Q: The target is the bacterial protein YunG: MISSSEENIKEFQNILYKCWSINSSSKWTSNNPANGQCGVTSLVVNDFFGGDILKTKTLEGWHYYNRIEDNRFDFTDSQFLEKPMYLDILSNREEAFSDTNTEQYEYLRSRIKEYYSNM

The starting design is an antibody Fv, numbered sequentially along each chain: VH: QVQLVQSGAEVKKPGASVKVSCKASGYDVTDYYINWMRQAPGQGLEWMGWIDFANGDTTYADKFQGRVTFTLDTSISTAYMELSRLRSDDTAVYYCARSRRLTLIPQIRFDIWGQGTLVTVSS VL: DVVMTQSPLSLPVTLGQPASISCRSSQSLVNILDMNILHWYLQKPGQSPQLLIYLGSKRASGVPDRFSGSGSGTDFTLKISRVEAEDVGVYYCMQSLQSPLTFGQGTKLEIK

A model of the two together, with the target as the first chain:
Amino acid sequence: MISSSEENIKEFQNILYKCWSINSSSKWTSNNPANGQCGVTSLVVNDFFGGDILKTKTLEGWHYYNRIEDNRFDFTDSQFLEKPMYLDILSNREEAFSDTNTEQYEYLRSRIKEYYSNM
Amino acid sequence: QVQLVQSGAEVKKPGASVKVSCKASGYDVTDYYINWMRQAPGQGLEWMGWIDFANGDTTYADKFQGRVTFTLDTSISTAYMELSRLRSDDTAVYYCARSRRLTLIPQIRFDIWGQGTLVTVSS
Amino acid sequence: DVVMTQSPLSLPVTLGQPASISCRSSQSLVNILDMNILHWYLQKPGQSPQLLIYLGSKRASGVPDRFSGSGSGTDFTLKISRVEAEDVGVYYCMQSLQSPLTFGQGTKLEIK
Repeated sequence: MISSSEENIKEFQNILYKCWSINSSSKWTSNNPANGQCGVTSLVVNDFFGGDILKTKTLEGWHYYNRIEDNRFDFTDSQFLEKPMYLDILSNREEAFSDTNTEQYEYLRSRIKEYYSNM
Repeated sequence: QVQLVQSGAEVKKPGASVKVSCKASGYDVTDYYINWMRQAPGQGLEWMGWIDFANGDTTYADKFQGRVTFTLDTSISTAYMELSRLRSDDTAVYYCARSRRLTLIPQIRFDIWGQGTLVTVSS
Repeated sequence: DVVMTQSPLSLPVTLGQPASISCRSSQSLVNILDMNILHWYLQKPGQSPQLLIYLGSKRASGVPDRFSGSGSGTDFTLKISRVEAEDVGVYYCMQSLQSPLTFGQGTKLEIK
């Protein structure tokens, strides 16, 4: 598992911005690339960093994010004008998958793989 | 052009130290590690460790820990490898090579190598 | 340490014929992105090593397409479809999934 150092978190956030697309979420736009990406992103973050998947309730439904080494990380918080109230309810991969699908999840992973393969 | 140019051959006696330089040019050195390898005559390649050109952090292979030191002179884009308490079995060609500086998903590979520096240790 | 084992150690080849070199690792070389962190180098006589193949199968810049890499996990192969005189040298596989970085023993390719 990868450590949650400031350098690693910043690098991963930057890669996510480059890799998110309409193919990882139907709500993606160039002005809001994180939009609708929380399920797929929480799964991929869990793959790299380990830890827990967390959830909180928003007006539009459940919002998924991560806890890594006892700290909260919401890689898709830029989709919101105001940050949600984080209830830090423990979730799991099965619930996060209900917010996305295998095609979107594998797409995001393949884009990250492509990024590193071409460095 | 991207290149790494190493200092010239050295002849040393057992117990001495040697310092090999590796000057980088043609690219942004702060995006890369400098790795050090050696190759004894007729033998294969052995990784000795790396130095991060951006911040000076080092990693040494356990075999060399305590005998090798990597340093930088960033003003002239040059890395150094110093090996102390030399023995006859330290006779080798020493290579520097660059690898991409990655912190998240390491996949270190050496796309550019120096020309090598022969260090001969004999009484 | 991850042990890298090459075979054969000596490979005499007739010009124009194919060549194949095996590299096996003591542990899987697959990372969390399903990438094979295994690279191939050629050291021509009197020269520094040069990168041929990276990530198991990708050709480095300027490497002719007669070179190909394949394999996954612990078992990797470098192939040369038609050996040319300039291909003479020692071939090394290297893993960089785990520190320390480790090389195979080398395979000396020579023309018979």

How does it sit on the target?

A: Every structure and binding effect here is computed rather than measured. The Fv covers a mostly helical patch. In CDR-H3, VH Leu104 nestles among target Ile2, Asn8, Glu11, Phe12 and Phe49, while VH Ile105 lies against target Phe48 and Tyr116. In CDR-L1, VL Leu33 meets target Phe48, Ile112, Lys113 and Tyr116, flanked by VL Ile32 and Met35. CDR-L2 reaches target Ser117.

Q: The first step is VH Leu104Asp/Ile105Leu. Besides that packing, VH Leu104 hydrogen-bonds through its backbone to target Glu11. Which way does predicted binding move?

A: Sharply downward, and the model finds no reliable pose. Burying a carboxylate among nonpolar side chains is probably costly, though either substitution could contribute.

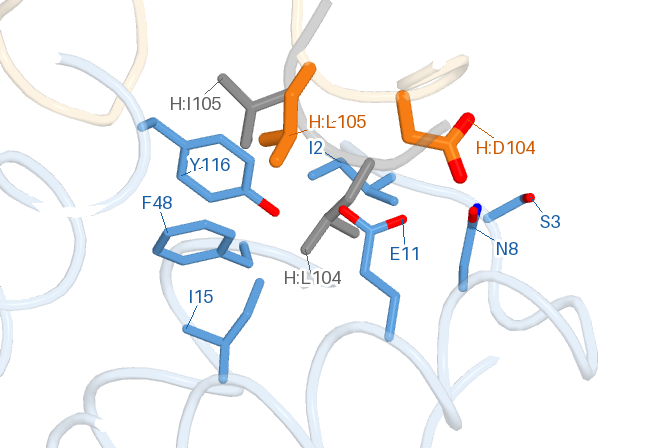
VH Leu104Asp/Ile105Leu is laid onto the starting pose, with old side chains gray, new ones orange, and target residues including Ile2, Glu11 and Phe48 blue. In every panel, a dashed line is a polar contact in that particular model; the description keeps to bonds found in a majority of the models.

Q: VH Leu104Gly/Ile105Leu with VL Leu33Phe changes the same pair, plus the leucine against target Phe48, Ile112, Lys113 and Tyr116. Is predicted affinity better than the starting design's?

A: No, it is predicted to be far poorer, with no dependable placement. Glycine removes a packing side chain and phenylalanine may crowd its neighbours, but their effects cannot be separated.

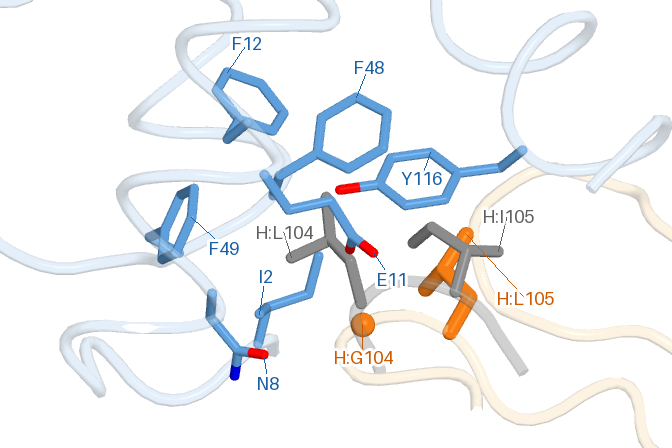
VH Leu104Gly/Ile105Leu is shown with target Ile2, Phe12, Phe48 and Tyr116.

Q: In VH Thr103His with VL Tyr54Ser, the old threonine only grazes target Glu11, and the framework tyrosine grazes target Ser117. Does the modelled grip weaken or strengthen?

A: Neither: the modelled grip is essentially unchanged, so the starting design remains the current lead. The histidine rests against target Glu7 and hydrogen-bonds to it, while its backbone bonds to target Glu11. The serine makes no lasting contact, but VL Lys58 gains a hydrogen bond to the backbone of target Ser117. Such polar bonds may only repay the cost of displacing water.

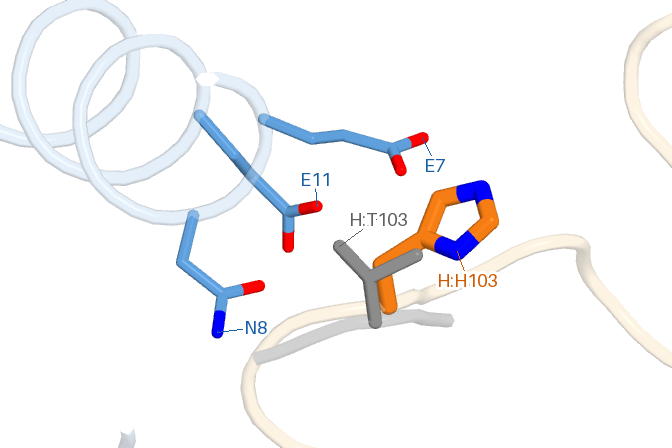
VH Thr103His is shown with target Glu7, Asn8 and Glu11.

Q: VH Thr103Leu/Leu104Trp/Arg109Leu replaces that threonine, the leucine beside target Phe12, and an arginine hydrogen-bonded to the backbone of target Met119. What is the expected consequence for engagement?

A: Weaker engagement is predicted. VH Leu103 contacts target Glu7, Asn8 and Glu11, and VH Leu109 touches target Met119 without the hydrogen bond. The tryptophan reaches target Ile9 and bonds to the backbone of target Asn8, but leaves Glu11.

Contacts also form around target Asn118 and Met119, yet VH Ile105 loses target Phe48, VL Leu33 loses target Ile112, and VL Ile32 loses its bond to target Arg109. The added bulk may shift both loops out of register.

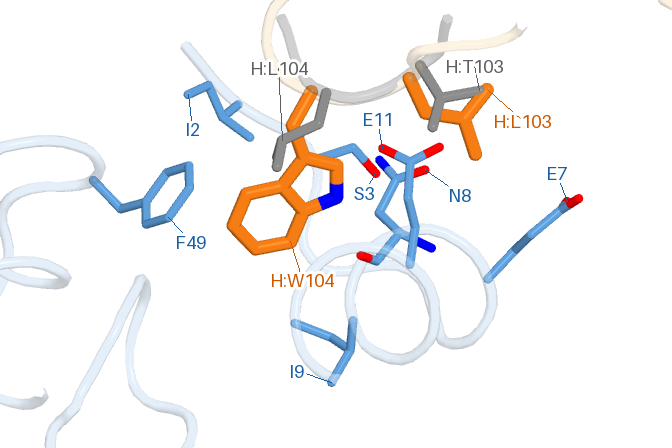
VH Thr103Leu/Leu104Trp is shown with target Glu7, Asn8, Ile9 and Glu11.

Q: Take VH Leu104Ile with VL Ile32Phe/Met35Lys. The leucine sits by target Phe12, the old isoleucine touches target Phe48 and Arg109, and the methionine lies on target Lys113 and Tyr116. Which is predicted to bind more strongly, variant or current lead?

A: The current lead, by a wide predicted margin. The variant has no well-defined pose, so contacts cannot show whether altered branching, a larger ring or a new charge is responsible.

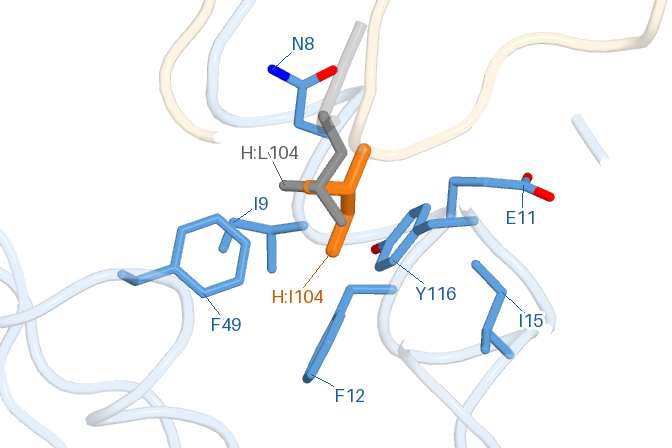
VH Leu104Ile is shown with target Asn8, Glu11, Phe12 and Phe49.

Q: VH Leu104Val with VL Lys58Asn changes that same leucine and a lysine resting on target Ser117. Is this variant expected to bind less well?

A: No, it is predicted to bind better, and it becomes the current lead. Valine keeps target Ile2, Asn8, Glu11 and Phe12, along with the backbone bond, and trades target Phe49 for Phe48. The asparagine has no stable contact.

VH Arg100 now meets target Met119, and the VH Thr103 backbone bonds to target Glu11, although VH Asp52 comes near the like-charged target Glu7. A compact nonpolar side chain may seat the loop better, but neither substitution is tested alone.

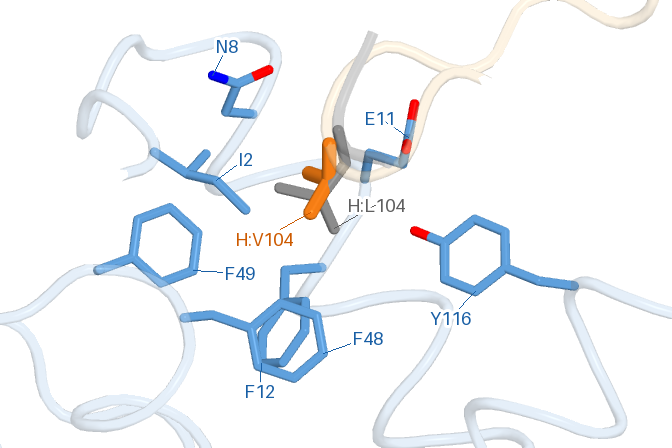
VH Leu104Val is shown with target Ile2, Phe12, Phe48 and Phe49.

Q: VH Arg100Gly/Ile105Arg with VL Asp34Thr alters the arginine on target Met119, the isoleucine on target Phe48 and Tyr116, and an aspartate now just brushing target Lys113. In which direction does computed binding go?

A: Steeply downward, with no trustworthy pose computed. Arginine may suit the aromatic patch poorly, and glycine may loosen the loop.

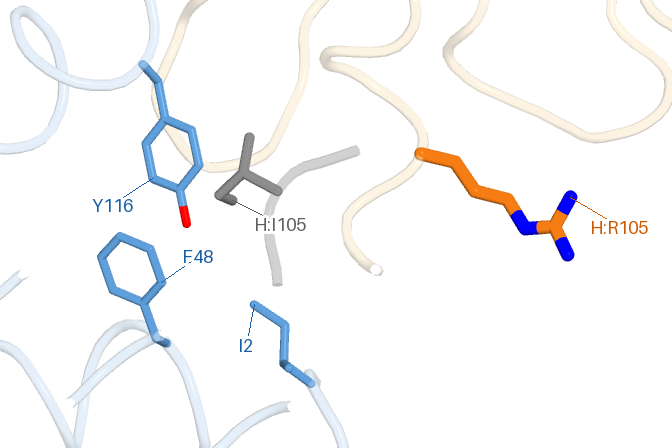
VH Ile105Arg is laid onto the earlier design's pose, with target Ile2, Phe48 and Tyr116.

Q: In VH Ile105Met with VL Ile32Tyr/Met35Tyr, all the old side chains lie against target Phe48, Tyr116 or both. Does this give better predicted affinity?

A: No, predicted affinity is much poorer, and the placement is uncertain. This surface may need a particular shape as well as nonpolar character, though no single substitution can be blamed.

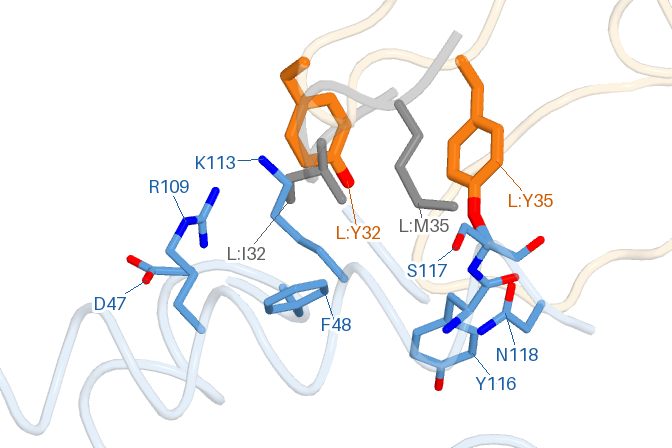
VL Ile32Tyr/Met35Tyr is shown with target Phe48, Arg109, Lys113 and Tyr116.

Q: VH Asp57Lys with VL Ala60Phe/Leu101Tyr changes residues that have no persistent target contact. Does it weaken or strengthen the modelled grip?

A: It strengthens the modelled grip, and all three substitutions carry forward. The lysine just brushes target Glu7, while neither aromatic residue holds a target contact. Replacing a negative charge with a positive one near that glutamate plausibly helps, but direct contacts explain little here.

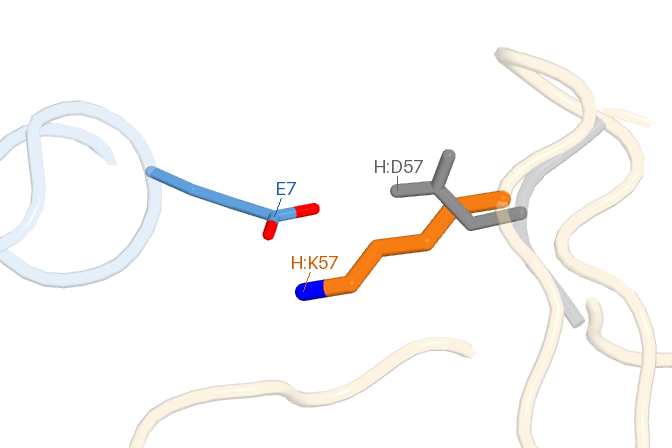
VH Asp57Lys is shown with target Glu7.

Q: Consider VH Thr103Ile with VL Met35Leu. The threonine now rests on target Glu7 and hydrogen-bonds to target Asn8 and Glu11, and the methionine spans target Lys113 and Tyr116. What is predicted for engagement?

A: Much weaker engagement is expected. Isoleucine keeps the backbone bond and touches target Glu7 and Glu11, while the leucine retains only target Lys113. VH Val104 also loses target Phe48, and VL Leu33 loses target Ile112. Losing the threonine's side-chain hydrogen bonds is a plausible cause, though this step does not isolate it.

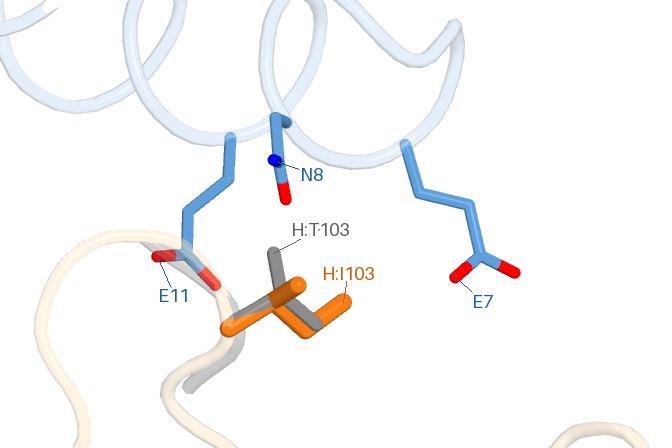
VH Thr103Ile is shown with target Glu7, Asn8 and Glu11.

Q: VH Ile105Arg/Gln107Val replaces the isoleucine on target Phe48 and Tyr116, and a glutamine that lies against that tyrosine and bonds to its backbone. How does it rank against the current lead?

A: The current lead is predicted to bind far more strongly, and the variant finds no convincing pose. Charge at the aromatic patch is again a suspect, alongside removal of the glutamine's amide.

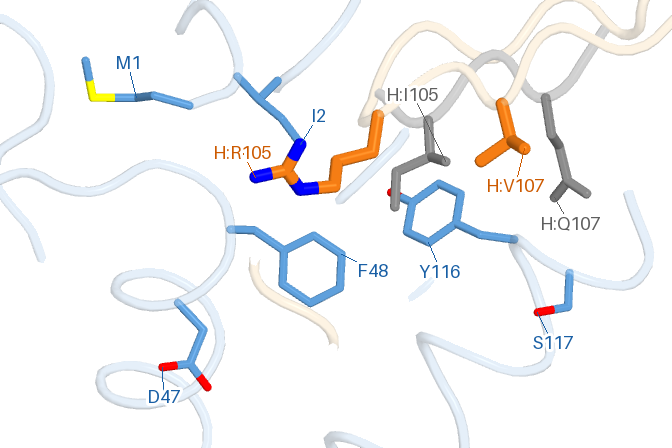
VH Ile105Arg/Gln107Val is shown with target Asp47, Phe48 and Tyr116.

Q: In VH Pro106Lys with VL Met35Leu/Ile37Ala, only the methionine has steady contacts, with target Lys113 and Tyr116. Is the variant predicted to bind less well?

A: No, predicted binding improves, making this the current lead. The leucine touches only target Lys113, and neither the new lysine nor the alanine settles on the target. VH Val104 loses target Phe48, and VH Gln107 loses its bond to target Tyr116, so the contacts do not explain the gain. VL Met35Leu is evidently tolerated here, which points suspicion for the earlier loss toward VH Thr103Ile.

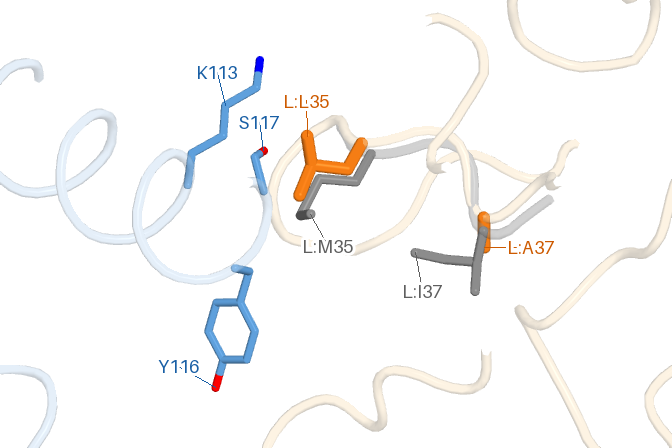
VL Met35Leu/Ile37Ala is shown with target Lys113, Tyr116 and Ser117.

Q: With VL Ile32Leu/Asp34Phe, the old isoleucine touches target Phe48 and bonds through its backbone to target Arg109, while the aspartate grazes target Lys113. Which way does predicted binding shift?

A: Downward: predicted binding deteriorates. Leucine keeps the backbone bond but moves from target Phe48 to Ile2, and phenylalanine only skims target Arg109 and Lys113. The variant may be giving up useful packing while leaving a nonpolar ring exposed.

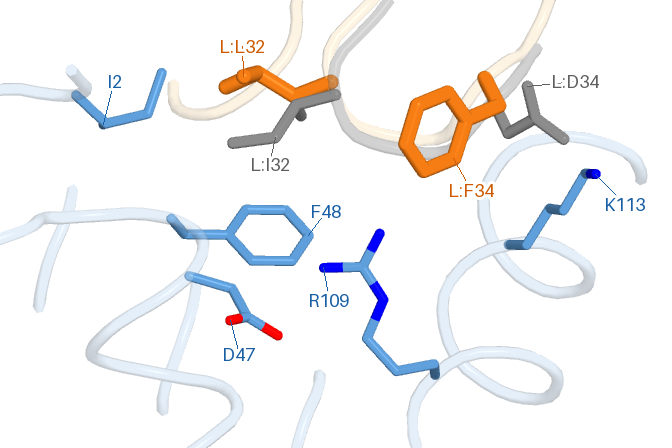
VL Ile32Leu/Asp34Phe is shown with target Ile2, Phe48, Arg109 and Lys113.

Q: VH Arg100Ile/Val104Tyr/Ile105Trp changes the arginine on target Met119, the valine among target Ile2, Asn8, Glu11 and Phe12, and the isoleucine on target Phe48 and Tyr116. Is computed affinity better?

A: No, computed affinity is far poorer, and no clear pose emerges. Adjacent large rings probably exceed the available room, although the arginine substitution may also matter.

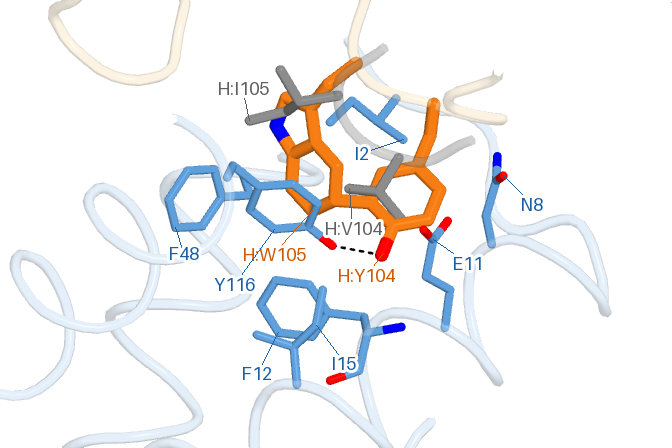
VH Val104Tyr/Ile105Trp is shown with target Ile2, Phe12, Phe48 and Tyr116.

Q: In VL Leu33Trp/Leu35Gln/Tyr54Thr, the first leucine meets target Phe48, Ile112, Lys113 and Tyr116, the second meets target Lys113, and the tyrosine now bonds to the backbone of target Ser117. What happens to the modelled grip?

A: It weakens greatly in the model, leaving no reliable pose to inspect. Tryptophan may overfill its site, glutamine is more polar than leucine, and threonine is probably too short for the tyrosine's bond.

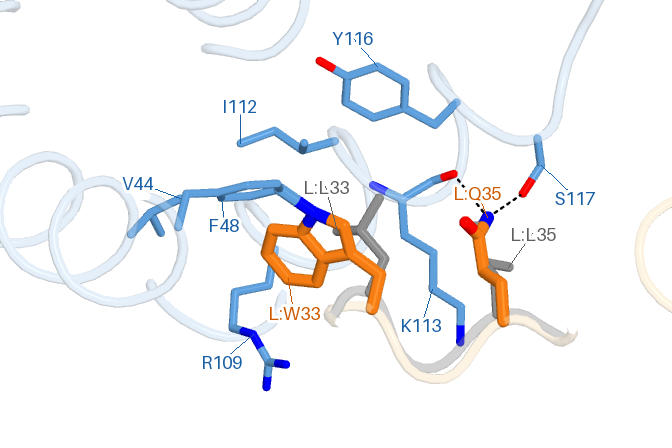
VL Leu33Trp/Leu35Gln is shown with target Phe48, Ile112, Lys113 and Tyr116.

Q: Which design comes out best overall?

A: The one carrying VH Asp57Lys/Leu104Val/Pro106Lys and VL Met35Leu/Ile37Ala/Lys58Asn/Ala60Phe/Leu101Tyr. It is predicted to bind far better than the starting design, with a confidently modelled interface.

Its sequence is: VH: QVQLVQSGAEVKKPGASVKVSCKASGYDVTDYYINWMRQAPGQGLEWMGWIDFANGKTTYADKFQGRVTFTLDTSISTAYMELSRLRSDDTAVYYCARSRRLTVIKQIRFDIWGQGTLVTVSS VL: DVVMTQSPLSLPVTLGQPASISCRSSQSLVNILDLNALHWYLQKPGQSPQLLIYLGSNRFSGVPDRFSGSGSGTDFTLKISRVEAEDVGVYYCMQSLQSPYTFGQGTKLEIK

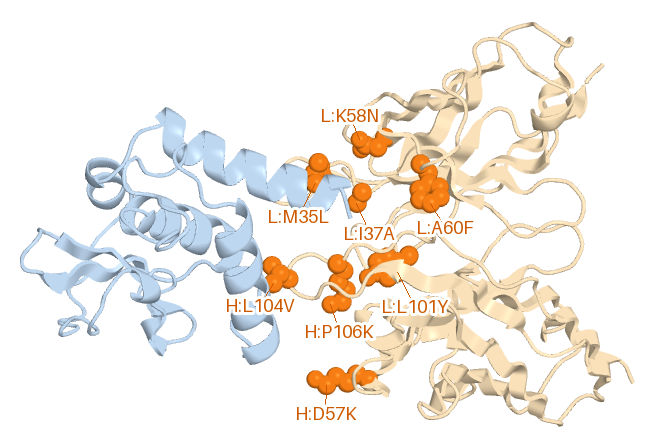
The whole final complex is shown with the target pale blue, the binder pale orange, and side chains that differ from the start as orange spheres.

Q: What does this target want from a binder?

A: The predictions favor modest aliphatic side chains at the centre: VH Val104 against target Ile2 and Phe12, VH Ile105 and VL Leu33 against target Phe48 and Tyr116, and VL Ile32 on target Phe48.

Around that core they favor polar partners. VH Thr103 hydrogen-bonds to target Asn8 and Glu11, and VH Arg101 forms a salt bridge with target Glu7, where nearby positive charge seems welcome. VH Arg109 bonds to the target backbone at Tyr116 and Met119, as VL Tyr54 does at target Ser117.

They disfavor variants with aspartate, glycine or large rings at VH 104, or aromatics at VL 32 and 33. Even conservative swaps deserve caution: the variant with isoleucine at VH 104 fares poorly, as does every one that replaces VH Ile105 or makes VH 103 aliphatic. Because the substitutions come in groups, these preferences are inferences, and extra contacts alone do not ensure better predicted binding.